Design review of a minibinder against bleomycin resistance protein

The target is bleomycin resistance protein, with the sequence: MKKITPIFRIFDEDKAKEFYVDFLEFRIDWEHRYEADLPLYMQVSSGDCEIHLSGHHGDCCPGSAIRVEVEDIQSLHAKLIAKKYKHARPGLEQMEVSVIDPFGNRITFFERKDA

The starting binder has the sequence: GPDNPVLYAELVITQMYDEDDEPFYLIYGLLFAFYYDDNGNLKEKQVGLVYKEVDDYSDLYDSAKEALDEIKEIAKKYSGRDLDESNVIIYIQN

Structure prediction before any mutation:
Amino acid sequence: MKKITPIFRIFDEDKAKEFYVDFLEFRIDWEHRYEADLPLYMQVSSGDCEIHLSGHHGDCCPGSAIRVEVEDIQSLHAKLIAKKYKHARPGLEQMEVSVIDPFGNRITFFERKDA
Amino acid sequence: GPDNPVLYAELVITQMYDEDDEPFYLIYGLLFAFYYDDNGNLKEKQVGLVYKEVDDYSDLYDSAKEALDEIKEIAKKYSGRDLDESNVIIYIQN
């Protein structure tokens, strides 16, 4: 087994892109929708971290949580604070930075102690 | 054509924190229609969205009730029937 791709529920595509792309600086790898009025399903990524964002009711329950290892948590924290995203000013404590998206999904970025 | 859809609703309440570390709340009301297309495939379509921002906890219950009532109105407009209460799920998150 090589990697895990979590699936997060989203309820608003514009707010999802604001949070994941504009705030977290993930890239959109692809978007999928059978028809224009059907729910969006997309992959976003940063480095080796890939997340699926789904508007589909049956894909998962709302409100999930993941932990993501990063190499330089202080640099990431400084970058996120500099974005001035109005609904998130995460602190840096114990080599961790936690953010919550508008849909209740939580990402805790961390740098490994003693690494 | 979704002539006789099954309707399902979610009410999702998320506690968030602003830059002053003060709590506020997001409420999403979602309405989905499940139906079979002309080829017999089951389809899911979001047919309603209600969004509210709530600054004070004391307003949360009334705002959530308003969001649910708005979803029920959308459901009645869409299907011509009252939304089945057993098809409503409420999530409360922080």
């Amino acid at each position: 087994m090589k990697k895990i791709t979590p699936i997060f529920r989203i309820f608003d595509e514009d707010k999802a892109k604001e949070f994941y792309v504009d705030f977290l600086e993930f890239r959109i790898d692809w978007e999928h929708r059978y028809e224009a009025d059907l729910p969006l399903y997309m992959q976003v990524s940063s480095g080796d971290c890939e997340i699926h964002l789904s508007g589909h009711h049956g894909d998962c329950c709302p409100g999930s949580a993941i932990r993501v290892e990063v190499e330089d948590i202080q640099s990431l924290h400084a970058k996120l604070i500099a974005k001035k995203y109005k609904h998130a000013r995460p602190g840096l404590e114990q080599m961790e930075v936690s953010v919550i998206d508008p849909f209740g999904n939580r990402i805790t970025f961390f740098e490994r102690k003693d690494a | 054509g979704p002539d006789n859809p099954v309707l399902y609703a979610e009410l999702v309440i998320t506690q968030m924190y602003d830059e002053d570390d003060e709590p506020f709340y997001l409420i999403y009301g979602l309405l989905f229609a499940f139906y079979y297309d002309d080829n017999g495939n089951l389809k899911e379509k979001q047919v309603g969205l209600v969004y509210k921002e709530v600054d004070d906890y004391s307003d949360l219950y009334d705002s959530a009730k308003e969001a649910l009532d708005e979803i029920k109105e959308i459901a009645k407009k869409y299907s011509g029937r009252d939304l089945d209460e057993s098809n409503v799920i409420i999530y409360i998150q922080n």

Every structure and outcome described here is a computational prediction, and none has been tested in the laboratory.

The first mutant, Y35M, replaces a tyrosine on the binder's second strand that has no lasting contact with the target. Should the binder carry this change, its predicted affinity holds about steady. The methionine also stays clear of the interface, which probably explains the indifference. The starting design remains the running best.

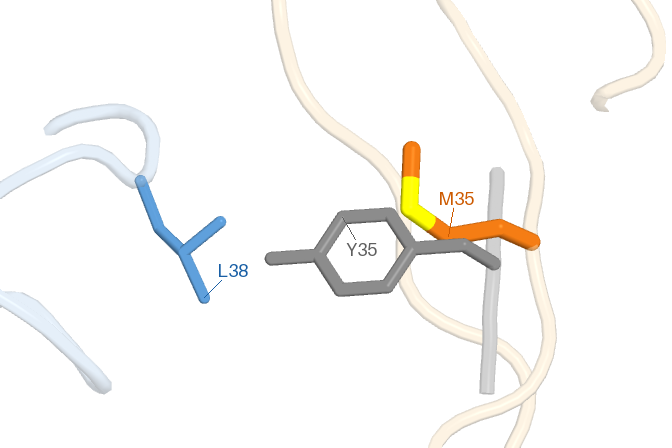
Y35M is shown with target L38, with the old side chain in gray, the new one in orange and the target in blue. Dashes in these pictures mark polar contacts in a single prediction; some don't hold up in repeat predictions, and the text doesn't count them.

Y91R changes a fourth-strand tyrosine that rests against target P62. Carrying it, the binder is essentially unchanged in modelled binding, and Y91 stays. The arginine also lies against P62, although binder V12 loses touch with that proline and binder T14 with target G104. The arginine's hydrocarbon stem may be an adequate substitute for the ring.

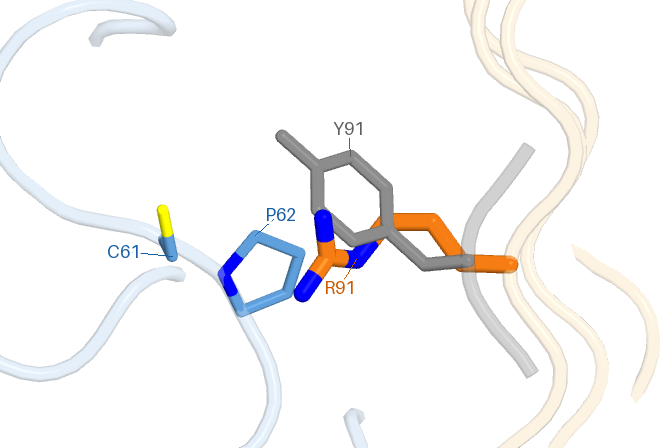
Y91R is shown with target C61 and P62.

K43I replaces a third-strand lysine that only grazes target Y34. Owing to this change, the complex is predicted to strengthen, and the mutant becomes the running best. The isoleucine settles against target Y34 and L38, while new hydrogen bonds join binder N41 to target Y34 and binder E44 to target H56. A branched hydrocarbon likely suits this aromatic and aliphatic patch better than a flexible, charged side chain does.

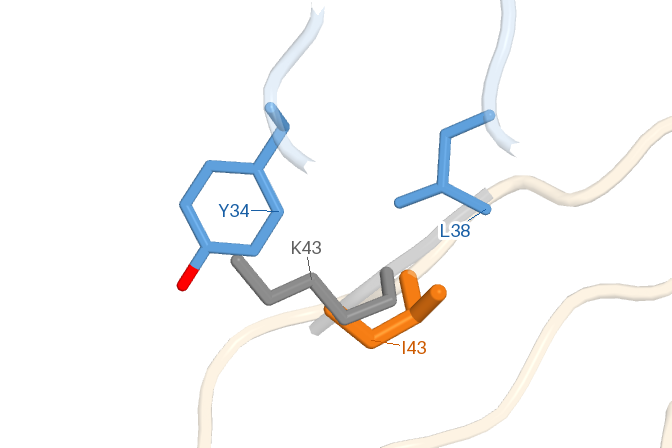
K43I is shown with target Y34 and L38.

E53Q removes the charge from a third-strand glutamate in marginal contact with target H87. With it in place, the target is predicted to be engaged less well than by the running best, so E53 stays. The glutamine is just as peripheral, and binder M16 gains contact with target D101 and P102. These contacts do not explain the loss.

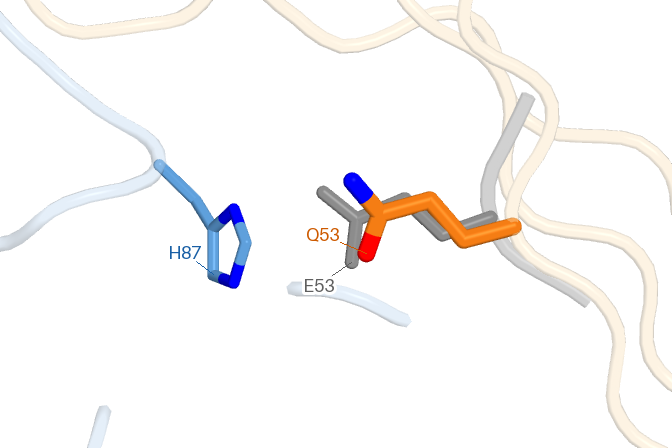
E53Q is shown with target H87.

E44L changes a third-strand glutamate that lies against target H56 and H57, hydrogen bonding to H56 and to the backbone of H57. Upon this change, the complex is expected to form less readily, and the mutant is set aside. Leucine still touches H57 but cannot make those bonds. Binder E10 and F34 also stop packing against H57, and binder N41 loses its bond to target Y34. Gains by binder M16 at target D101 and P102, and by the backbone of binder E19 at target R89, apparently cannot offset the loosened hold on the histidines.

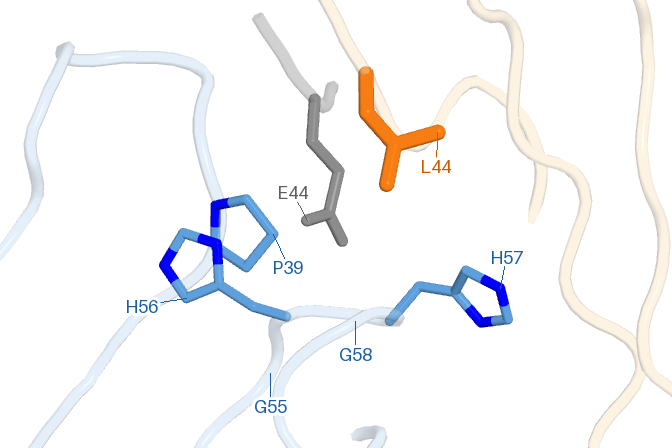
E44L is shown with target P39, G55, H56, H57 and G58.

L49V shortens a third-strand leucine that just brushes target F11. Should the binder carry it, computed affinity stays about level, and L49 is retained. Valine has no persistent contact with the target, suggesting that the leucine's light touch contributes little.

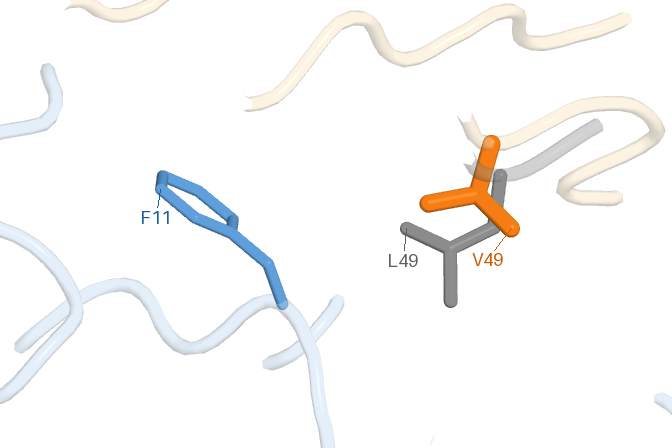
L49V is shown with target F11.

E10Y replaces a first-strand glutamate that forms a salt bridge with target R9 and both touches and hydrogen bonds to target H57. Carrying this change, the binder is severely impaired in predicted binding relative to the running best, which keeps E10. The mutant cannot be placed reliably on the target, so its contacts are unknown. Losing the charge opposite R9 is a likely cause, and the ring's bulk may add to it.

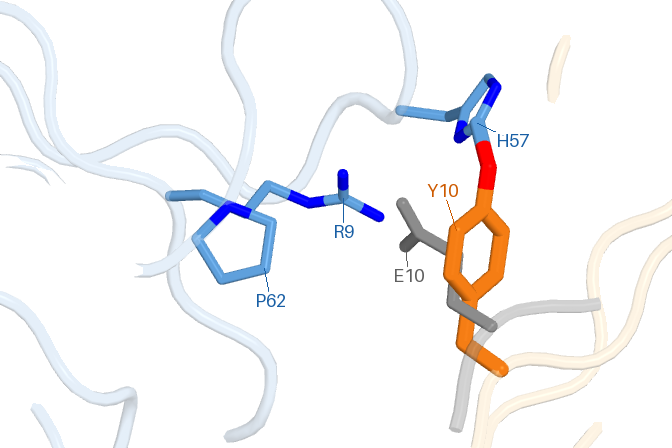
E10Y is shown with target R9, H57 and P62.

L49I substitutes an isomer for the binder leucine at the edge of target F11. The modelled complex stays about as strong under this change, and the running best stands. Isoleucine likewise only skims F11. Together with the valine result, this suggests that the exact aliphatic shape matters little here.

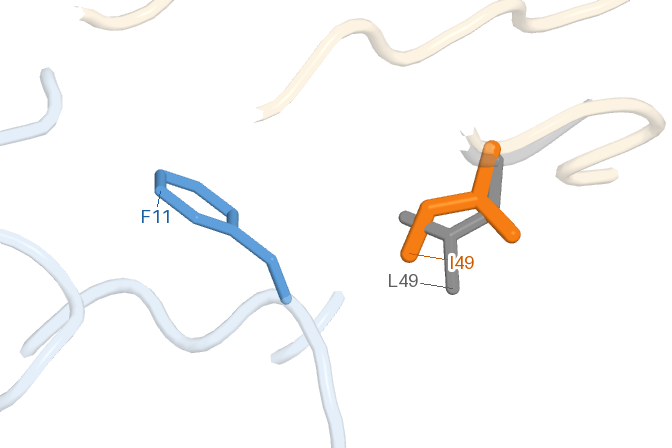
L49I is shown with target F11.

N41M changes the third-strand asparagine that hydrogen bonds to target Y34. With it in place, the target is predicted to be engaged about as well as by the running best, and N41 stays. Methionine leans on the Y34 ring instead, apparently trading a polar contact for a nonpolar one of similar worth.

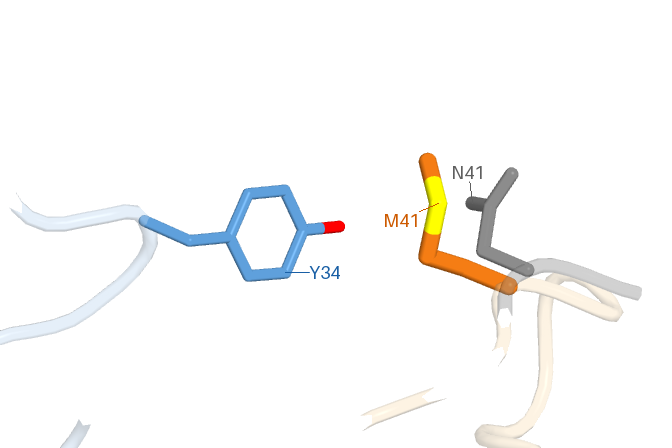
N41M is shown with target Y34.

Y28W enlarges a second-strand aromatic residue that sits against target F11, D12 and F103. Upon this change, the complex is expected to form more readily, making K43I+Y28W the running best. Tryptophan keeps those neighbors, reaches target K15 and hydrogen bonds to the backbone of target P102. Its broader ring and NH donor probably fit this site more fully. Elsewhere, binder N41 loses its bond to target Y34, and binder Q93 bonds to the target backbone at P62 in place of G63 and F103.

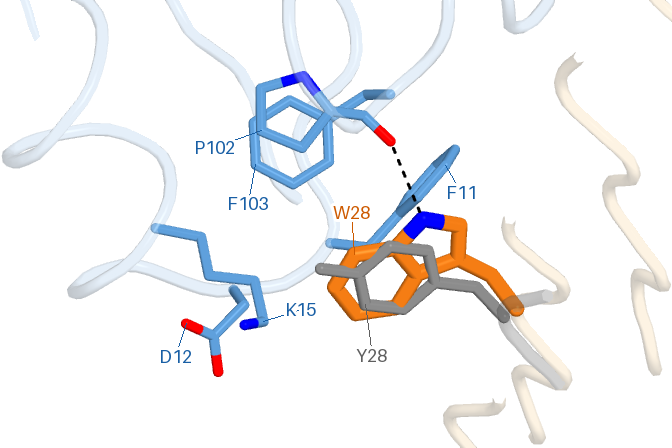
Y28W is shown with target F11, D12, K15, P102 and F103.

E10L puts a nonpolar side chain in place of the binder glutamate that pairs with target R9 and H57. Should the binder carry it, predicted affinity falls sharply, and the change is dropped. Again, no dependable bound arrangement emerges. Since leucine fails as the larger tyrosine does, the missing carboxylate is a more plausible cause than bulk alone.

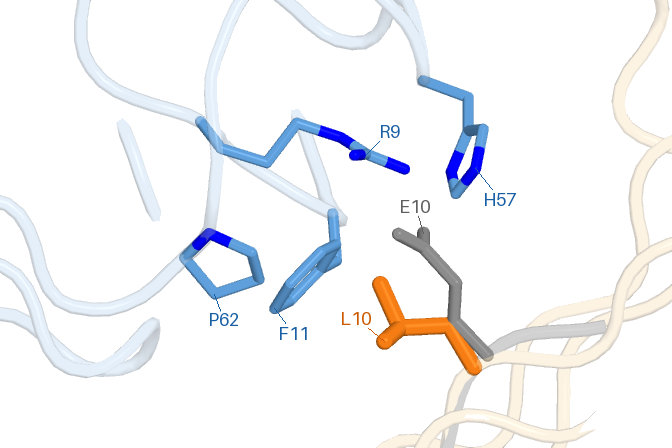
E10L is shown with target R9, F11, H57 and P62.

E44M replaces the binder glutamate that now rests on target H56 and hydrogen bonds to it and to the backbone of target H57. Carrying this change, the binder is weaker in modelled binding than the running best, so E44 stays. Methionine merely lies against H57. As with leucine, nonpolar contact seems a poor exchange for the hydrogen bonds, even from a more flexible side chain.

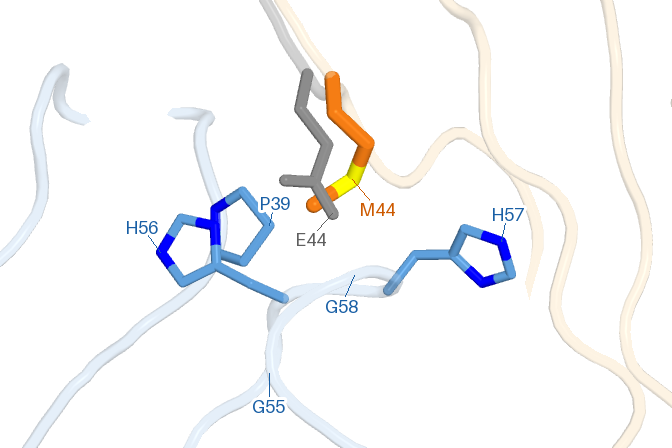
E44M is shown with target P39, G55, H56, H57 and G58.

Q93I changes a fourth-strand glutamine that touches target P62 and hydrogen bonds to its backbone. Owing to this change, the computed complex strengthens, and K43I+Y28W+Q93I becomes the running best. Isoleucine gives up the bond but covers target P62, G63 and G104, while binder T14 gains contact with target F103. This proline and glycine surface appears to reward close nonpolar packing more than a hydrogen bond.

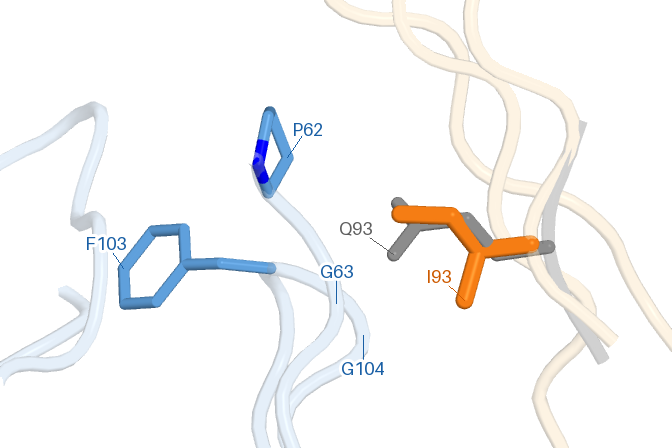
Q93I is shown with target P62, G63, F103 and G104.

I93R exchanges that isoleucine, seated on target P62, G63 and G104, for a long, charged residue. With it in place, the target is predicted to be engaged worse than by the running best, and I93 is kept. Arginine touches G63 and bonds to its backbone but leaves P62 and G104. Once more, a backbone hydrogen bond seems worth less here than broader packing.

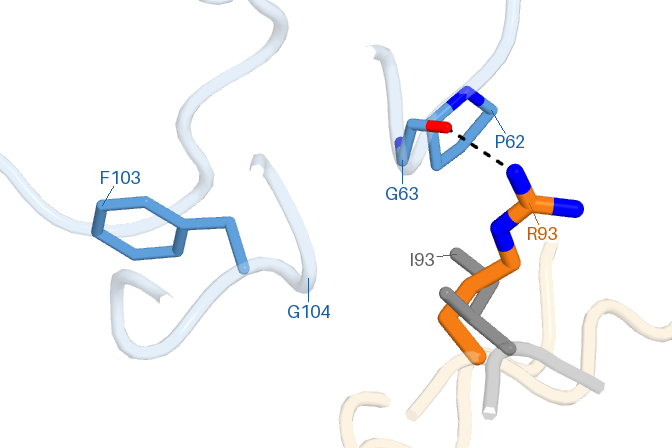
I93R is shown with target P62, G63, F103 and G104.

F32Y adds a hydroxyl to a second-strand ring that lies against target H57. Upon this change, the complex is expected to form about as readily, and F32 stays. Tyrosine keeps the H57 contact and adds a hydrogen bond to target R9. That bond may only repay the cost of drawing the hydroxyl out of water.

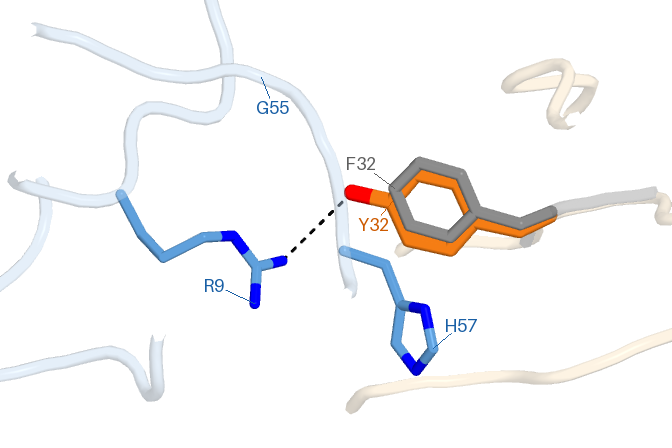
F32Y is shown with target R9, G55 and H57.

T14I replaces a first-strand threonine in contact with target F103 and G104. Should the binder carry it, predicted affinity rises, and the change joins the running best. Isoleucine touches the same residues, while binder M16 loses contact with target D101 and P102, so the contacts alone do not explain the gain. A larger, wholly nonpolar side chain may simply be a better neighbor for F103.

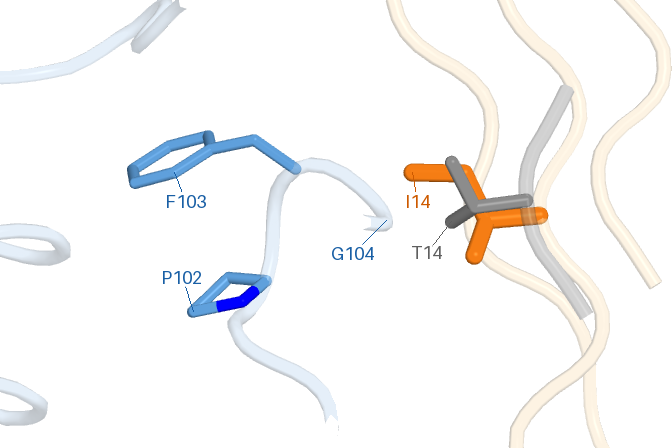
T14I is shown with target P102, F103 and G104.

The best design overall is T14I+Y28W+K43I+Q93I, which has a confidently modelled interface and is predicted to bind far better than the start. Its sequence is: GPDNPVLYAELVIIQMYDEDDEPFYLIWGLLFAFYYDDNGNLIEKQVGLVYKEVDDYSDLYDSAKEALDEIKEIAKKYSGRDLDESNVIIYIIN

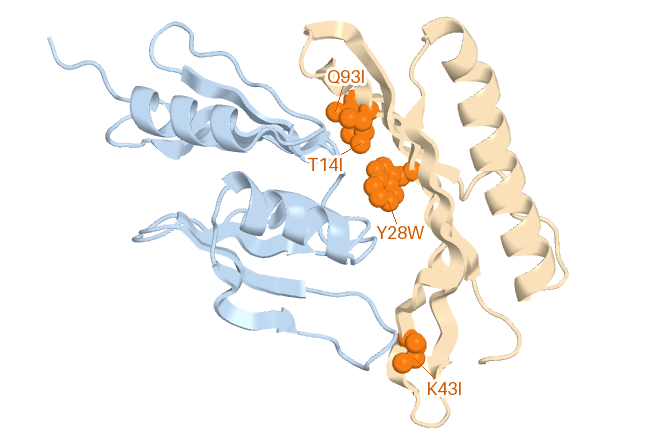
The whole final complex is shown with the target in pale blue, the binder in pale orange and the side chains that differ from the start as orange spheres.

The predictions favor a binder that meets target R9, H56 and H57 with glutamates. Binder E10, opposite R9 and H57, is the most sensitive position tested, and binder E44 supplies hydrogen bonds at the histidines. Elsewhere they favor fuller nonpolar packing: tryptophan at binder position 28, against target F11 and F103 and bonded to the P102 backbone, and isoleucines at 43 beside target L38, at 93 over target P62, G63 and G104, and at 14 beside target F103 and G104. Binder V12, L26, L30 and F34 add hydrophobic contact and binder K45 pairs with target D37, though no mutant tests these positions.

The changes to avoid, by these predictions, are hydrophobic or aromatic replacements for binder E10, nonpolar ones for E44, arginine or a return to glutamine at 93, and glutamine at 53, despite its slight contact. Binder positions 32, 35, 41, 49 and 91 tolerate the changes tried without benefiting from them, and an added hydrogen bond is not in itself a reason to expect tighter binding.